Engineer: This site on a BrnT family toxin mixes exposed hydrophobic side chains with charged ones and open backbone groups. A nanobody has to cover the greasy parts without stranding the polar ones.

The target sequence is MQWEWDDAKNVANTEKHGVSFEEALQVFTDPNGIEKEDLAHSTPKERRFWRTGRLKSGRIVTVVYTLQGDNIRLISAQERRRERREYEQAKKGAKG

The starting nanobody is EVQLVESGGGLVQAGGSLRLSCVASGITSSRIIDAWYRQPPGNERDWVATIIGGFTLDADSVKGRFTVSRDNAKNTLYLQMNSLEPEDTATYYCWDQFKRIWGQGTLVTVSS

The two are predicted to dock like this:
């Protein structure tokens, strides 16, 4: 298993946003999830992505993560108004 | 235009094994998220497994039995399915998150 995160960041994220990084991994299991590469912060050696998906709890969460080679690192996880709106609008279009 | 083609499905007895393949055709730049989903007869499409870089996630229902992997030289995603159960009967699809496309599916039928 090649994913990782900073334990202190996980604790802080949980206290601030009510979402642990362990729980946030559920966004990667949502077929309706929306992925974007953050081109402004990506480099050739470390690519940065935003993934928005629905947790088992029903919450819609955006995860920021980086990929360096085979290593994936979680940076933050939280509910975001704009990304939730995009997720909900894309799901309506996908019901076609 | 990128197209995904699944193969390797078929009829297998419970306890058996199958290996599914998904070949991406056309120009594809995405290696970050590749996933397998399945749609049991008369049901919604369910997540099976995801691979991101070297990291894998598996649904609880298939954990320990299914393994997702990728051969980048062949631009091919695999799903090794072991210890198959009748509940694994479904049409299996691969998914490219960046292109937001599905393959056509390959049917797996597990008989008791």

Analyst: All structures and binding effects here are computed estimates, which only experiments could confirm. Numbering is sequential along each chain, with no antibody scheme. Initially, the binder's CDR1 and CDR2 meet target Phe28, its framework rests on target Thr29 and Pro31, and CDR3 reaches target Gly33, Glu35 and Arg51.

Engineer: What does I52R+R100S do? Binder Ile52 in CDR2 lies against target Phe28 and Ile72, and Arg100 in CDR3 hydrogen-bonds to the backbone of target Gly33.

Analyst: The pair is predicted to destabilize the complex greatly, and no reliable pose emerges. A charge among hydrophobic residues is a plausible cause, but the substitutions cannot be separated.

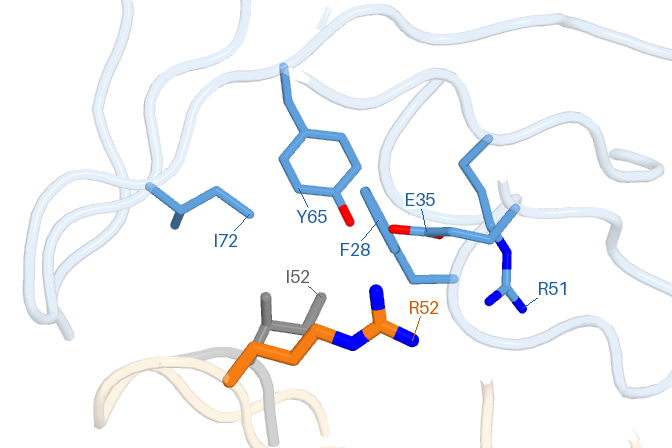
I52R overlaid on the earlier pose near target Phe28 and Ile72, with the old side chain gray, the new one orange and target residues blue. In every panel, a dashed line is a polar contact in that particular model; some don't hold up in repeat predictions, and the text doesn't count them.

Engineer: And T50L? Binder Thr50 in CDR2 hydrogen-bonds to the backbone of target Phe28.

Analyst: Predicted affinity is essentially unchanged, so the start remains the working design. Leucine contacts target Phe28 and Thr29, perhaps offsetting the lost hydrogen bond, while binder Phe98 leaves target Glu35.

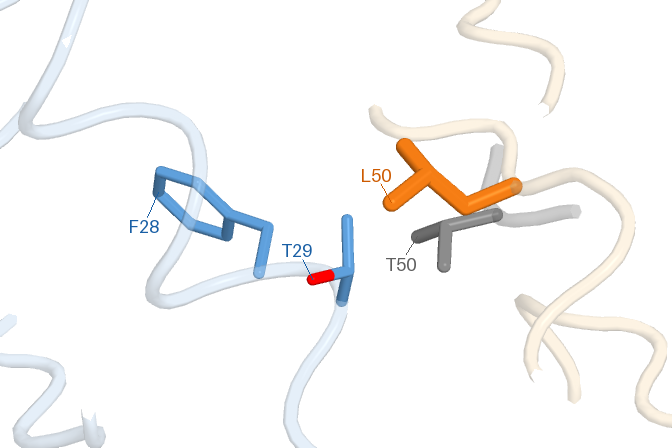
T50L beside target Phe28 and Thr29.

Engineer: What about G53P? Binder Gly53 in CDR2 only grazes target Leu67, Gly69 and Asp70.

Analyst: It is predicted to impair binding and is dropped. The pose is uncertain, but proline restricts the backbone and removes its amide hydrogen, which may not suit this loop.

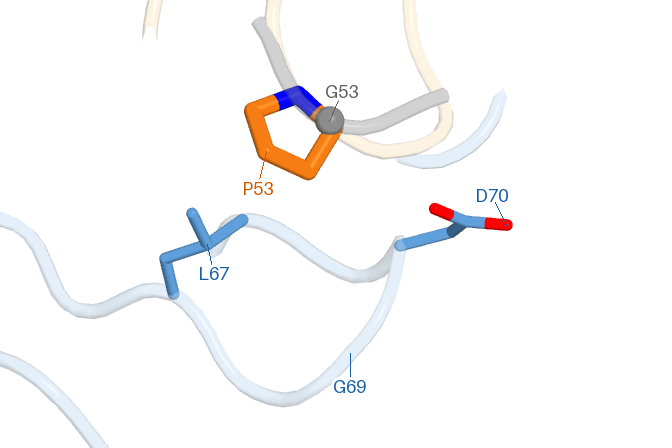
G53P overlaid on the earlier pose near target Leu67, Gly69 and Asp70.

Engineer: How does G54K+R100K fare? Binder Gly54 in CDR2 makes a backbone-to-backbone hydrogen bond with target Asp70, and Arg100 bonds to target Gly33.

Analyst: Predicted affinity increases, and this becomes the working design. Lys54 lies against Asp70 and forms a salt bridge with it, while Lys100 retains the Gly33 bond. Binder Leu57 and Trp95 gain contact with target Trp3 and Pro31, respectively. The charge pair may help, though neither substitution is isolated.

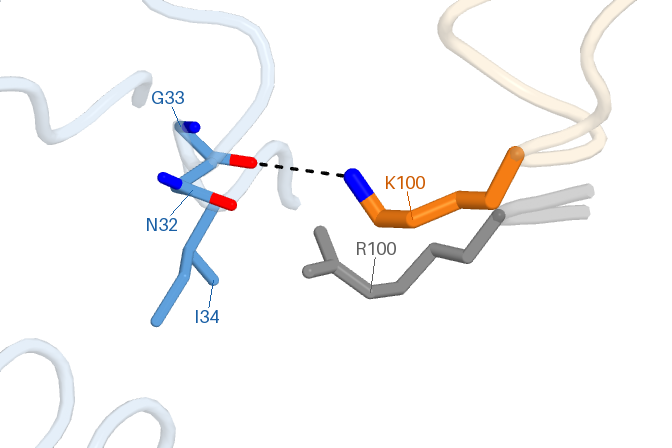
R100K beside target Asn32, Gly33 and Ile34.

Engineer: What happens with I52V? Binder Ile52 now touches target Trp3, Phe28 and Ile72.

Analyst: This is predicted to stabilize the complex and is carried forward. Valine keeps those partners, and binder Lys54 gains a hydrogen bond to target Asn71. Being a methylene smaller, valine may let the loop settle more comfortably.

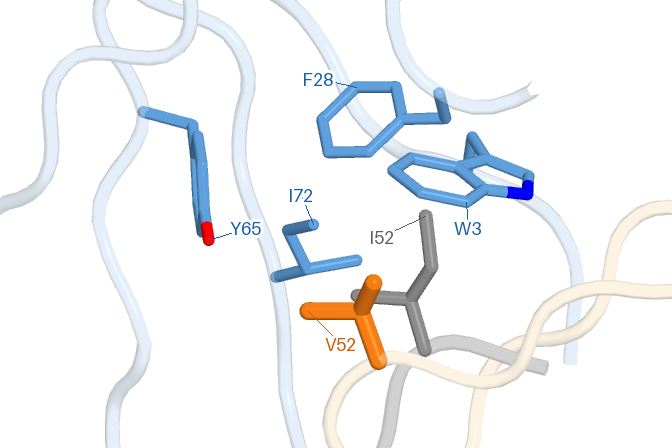
I52V among target Trp3, Phe28, Tyr65 and Ile72.

Engineer: And V52H+F55Y? Binder Val52 sits in that hydrophobic cluster, and Phe55 in CDR2 contacts target Met1, Gln2, Trp3 and Ile72.

Analyst: Predicted affinity is much lower, so both are discarded. With no dependable pose, I can only suspect that the added bulk and polarity fit poorly, without blaming either residue alone.

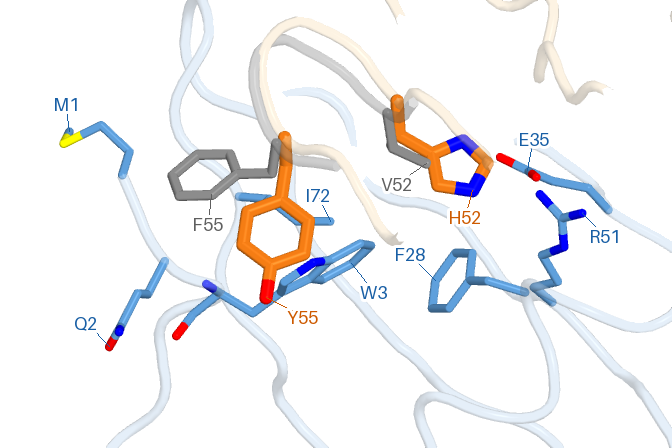
V52H+F55Y overlaid on the earlier pose near target Met1, Gln2, Trp3, Phe28 and Ile72.

Engineer: What does L57I change? Binder Leu57 in CDR2 rests against target Trp3 and Leu25.

Analyst: It is predicted to diminish binding, so leucine stays. Isoleucine keeps Leu25 but trades Trp3 for target Phe28. Binder Lys54 loses its hydrogen bonds to target Asp70 and Asn71, and binder Trp95 leaves target Pro31. Branching nearer the backbone may shift how the loop sits.

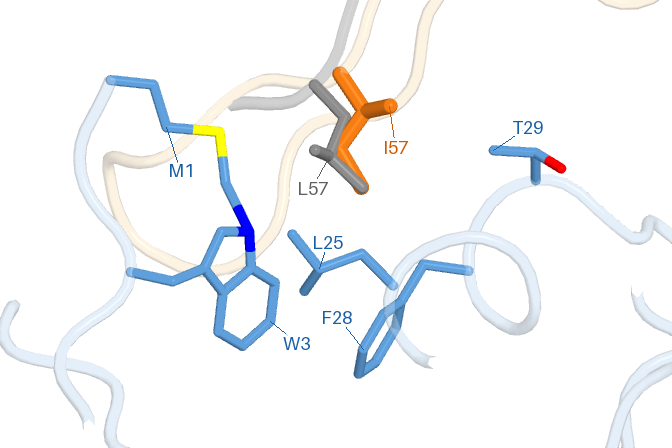
L57I near target Trp3, Leu25 and Phe28.

Engineer: What about K54R? Binder Lys54 contacts target Met1 and Asp70, with hydrogen bonds to the Asp70 backbone and to Asn71.

Analyst: Predicted affinity decreases, and lysine is kept. Arginine only brushes target Gln2 and Asp70. Positive charge alone seems insufficient, perhaps because the broad guanidinium group fits less well.

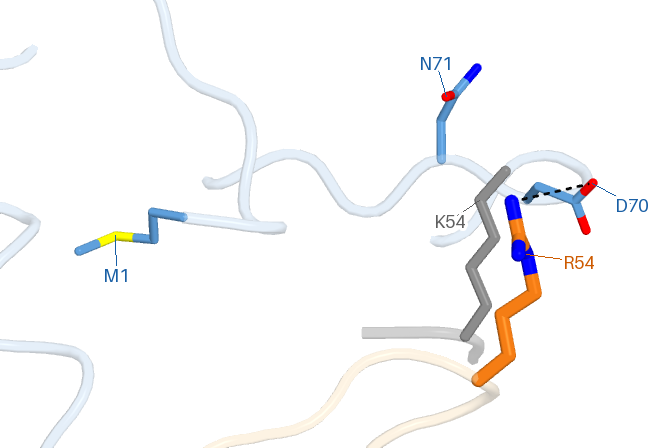
K54R near target Met1, Asp70 and Asn71.

Engineer: How about G53P+L57V? Binder Gly53 skims target Asp70, and Leu57 touches target Trp3 and Leu25.

Analyst: Together they are predicted to impair binding severely, and neither is adopted. The pose is unresolved. Proline was already unfavorable alone, and the shorter valine may add to the cost, though its share is unknown.

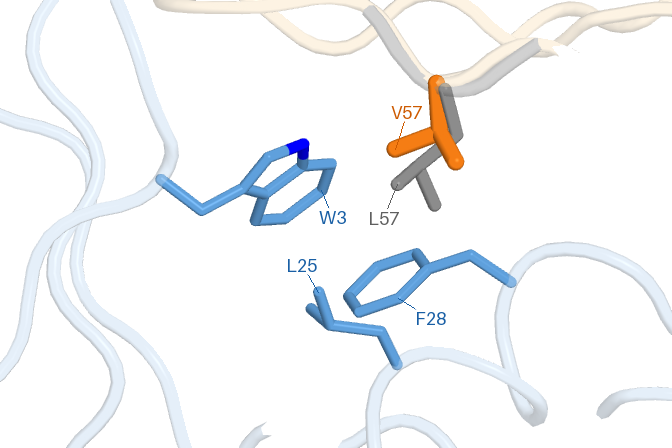
L57V overlaid on the earlier pose near target Trp3, Leu25 and Phe28.

Engineer: And F98G? Binder Phe98 in CDR3 leans on target Glu35.

Analyst: That is predicted to destabilize the complex, so phenylalanine remains. Glycine has no lasting target contact, and binder Lys54 loses its bond to target Asn71. T50L shed the Glu35 contact without penalty, so a looser CDR3 may be the better explanation.

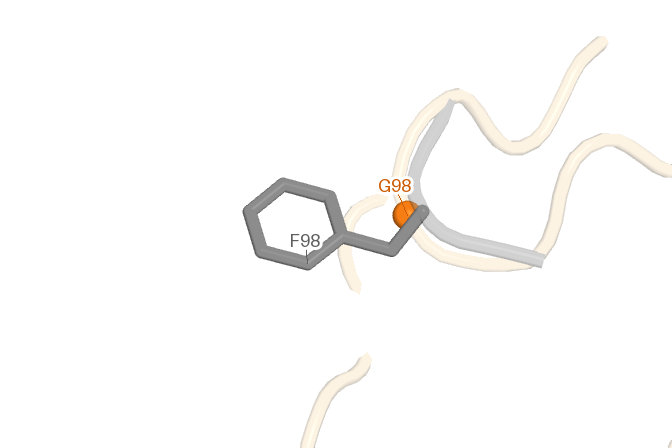
F98G with the old binder overlaid on the new pose and no target residue close enough to draw.

Engineer: What does F55A do? The ring of binder Phe55 touches target Met1, Gln2, Trp3 and Ile72.

Analyst: It is predicted to boost binding substantially and joins the working design. Alanine keeps only Trp3, while binder Ile33 gains contact with target Arg51 and binder Thr50 closes against target Phe28. Despite its contacts, the ring may have prevented a closer overall fit.

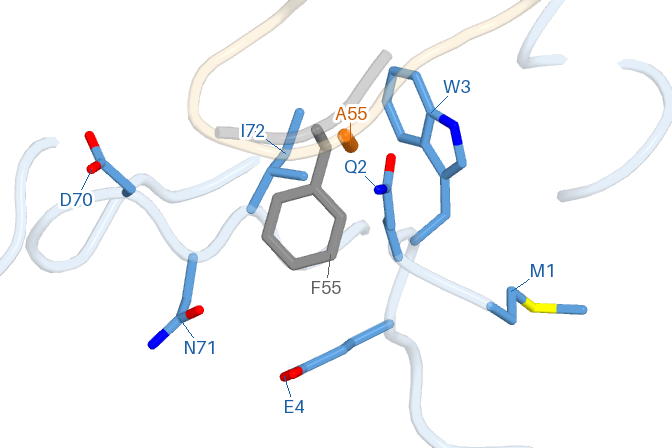
F55A near target Met1, Gln2, Trp3 and Ile72.

Engineer: What about Q97D? Binder Gln97 in CDR3 hydrogen-bonds to target Arg51 and the Gly33 backbone.

Analyst: Predicted affinity is higher, so aspartate is carried forward. It gives up Gly33 but forms a salt bridge with Arg51, the likely source of the gain. Binder Lys100 adds a hydrogen bond to the backbone of target Pro31, although it also comes near the like-charged Arg51.

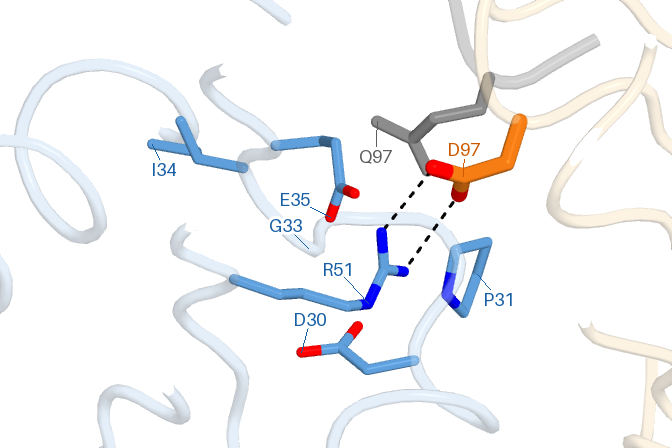
Q97D near target Gly33, Glu35 and Arg51.

Engineer: How does G53A fare? Binder Gly53 now lightly touches target Leu67, Asp70 and Ile72.

Analyst: Predicted affinity holds about level, and glycine stays. Alanine grazes Leu67 and Asp70, while binder Lys54 exchanges its backbone bond with Asp70 for a salt bridge. A methyl group apparently fits where proline did not.

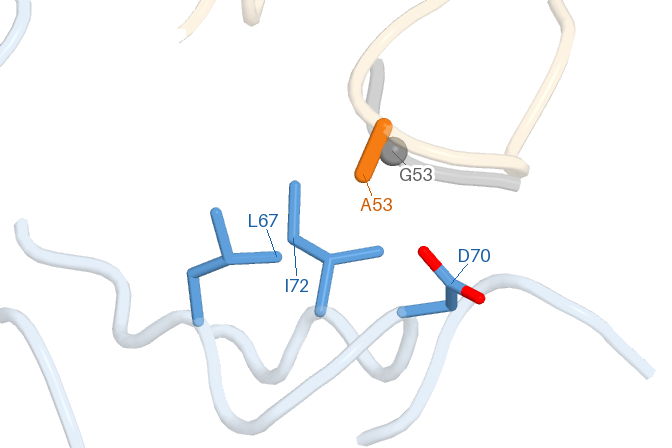
G53A near target Leu67, Asp70 and Ile72.

Engineer: And G53A+D58Y? Binder Gly53 has those same light contacts, and Asp58 in CDR2 has no persistent target partner.

Analyst: Predicted affinity is similar, leaving the working design as it is. Ala53 again accompanies loss of the Lys54 backbone bond. Tyr58 finds no partner either, which probably explains its lack of effect.

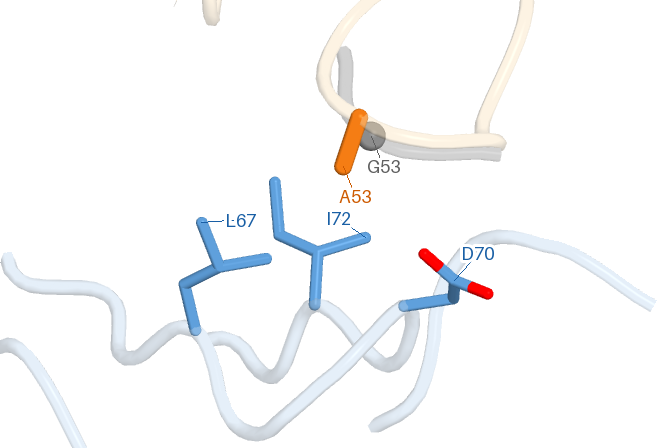
G53A from the paired substitution, near target Leu67, Asp70 and Ile72.

Engineer: What about D34A? Binder Asp34 in CDR1 makes no sustained contact with the target.

Analyst: Predicted affinity hardly moves, and aspartate is retained. Alanine does not engage the target either, so this charge seems unimportant to the interface.

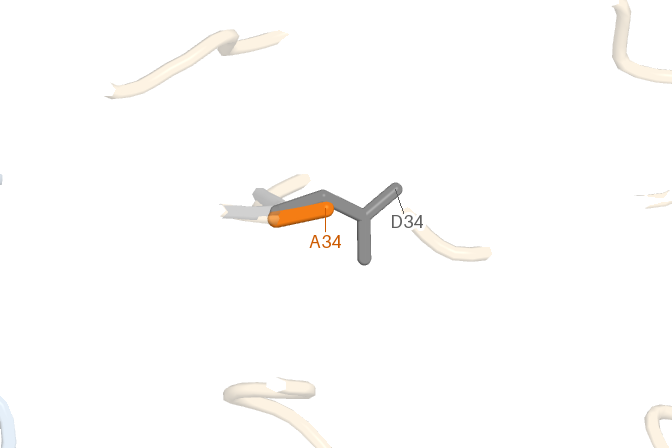
D34A, with no target residue close enough to draw.

Engineer: What happens with W95D? Binder Trp95 in CDR3 lies against target Pro31.

Analyst: The substitution is predicted to diminish binding and is set aside. Aspartate only skims target Pro31 and Lys95, and binder Lys100 loses its Pro31 bond. Binder Ile33 and Phe98 reach target Glu35, and binder Ile101 makes a backbone hydrogen bond to target Lys95, but these apparently cannot replace an aromatic face against proline.

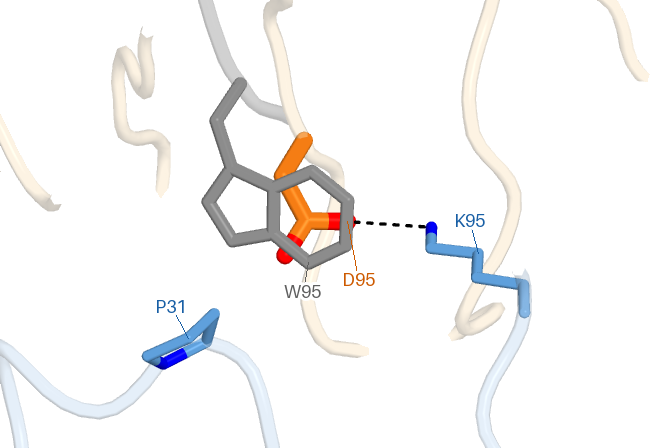
W95D near target Pro31 and Lys95.

Engineer: And G53A+K99A? Binder Gly53 brushes target Leu67, Asp70 and Ile72, while Lys99 in CDR3 has no regular target contact.

Analyst: There is no appreciable change in predicted affinity, so neither is kept. Ala53 grazes Leu67 and Asp70, the Lys54 backbone bond goes again, and Ala99 stays unengaged. The pair behaves much like G53A alone.

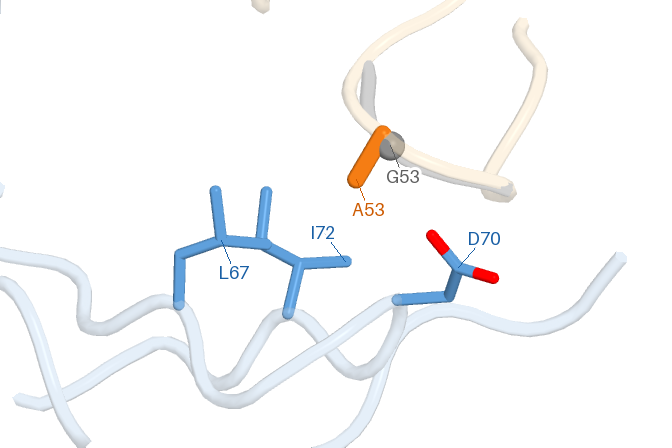
G53A from the pairing with K99A, near target Leu67, Asp70 and Ile72.

Engineer: What does K99A do by itself, given that binder Lys99 lacks a target partner?

Analyst: Predicted affinity stays about the same, and lysine remains. Alanine has no partner either, suggesting that this side chain contributes little.

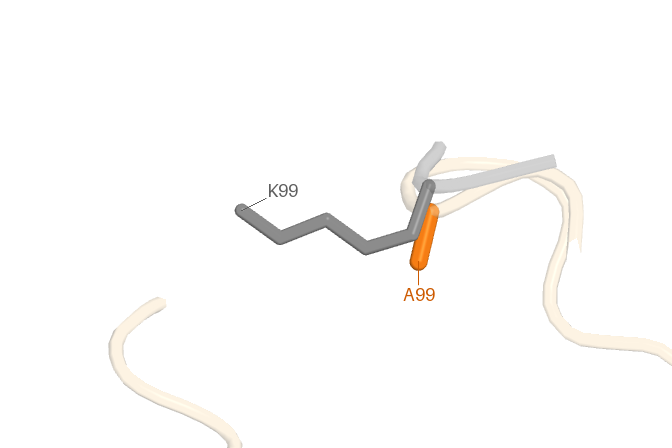
K99A, with no target residue close enough to draw.

Engineer: Which design comes out best overall?

Analyst: The one carrying I52V+G54K+F55A+Q97D+R100K. Its predicted affinity is much higher than the start's, and its interface is modelled with confidence.

Its sequence is EVQLVESGGGLVQAGGSLRLSCVASGITSSRIIDAWYRQPPGNERDWVATIVGKATLDADSVKGRFTVSRDNAKNTLYLQMNSLEPEDTATYYCWDDFKKIWGQGTLVTVSS

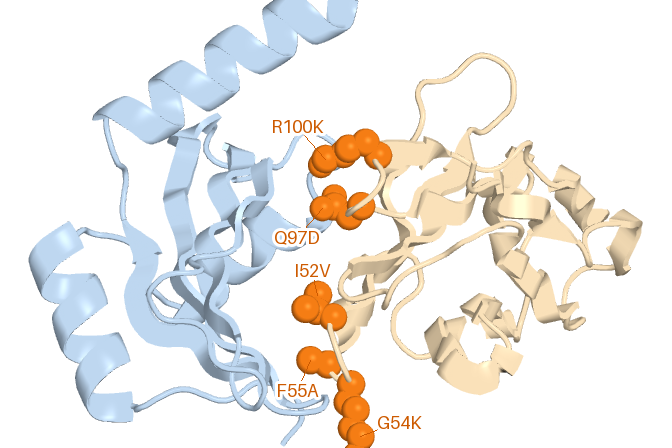
The whole final complex, with the target pale blue, the binder pale orange and side chains that differ from the start as orange spheres.

Engineer: So what does this target want from a binder?

Analyst: The predictions favor compact hydrophobic side chains around target Trp3, Leu25, Phe28 and Ile72: valine at binder position 52, alanine at 55 and leucine at 57, with binder Ile33 and Thr50 also covering Phe28. Around target Thr29 and Pro31 they favor aromatic cover, supplied by binder Tyr37, Trp47, Trp95 and Trp102.

For the polar parts, they favor binder Asp97 opposite target Arg51, and lysine over arginine at binder position 54 beside target Asp70. Binder Lys100 bonds to the target backbone at Pro31 and Gly33, though its own benefit is not isolated. Binder positions 34, 58 and 99 tolerate the changes tried.

The predictions argue against proline at binder position 53, phenylalanine at 55, isoleucine at 57, aspartate at 95 and glycine at 98. Large polar residues at 52 also look risky, although they appear only in paired substitutions.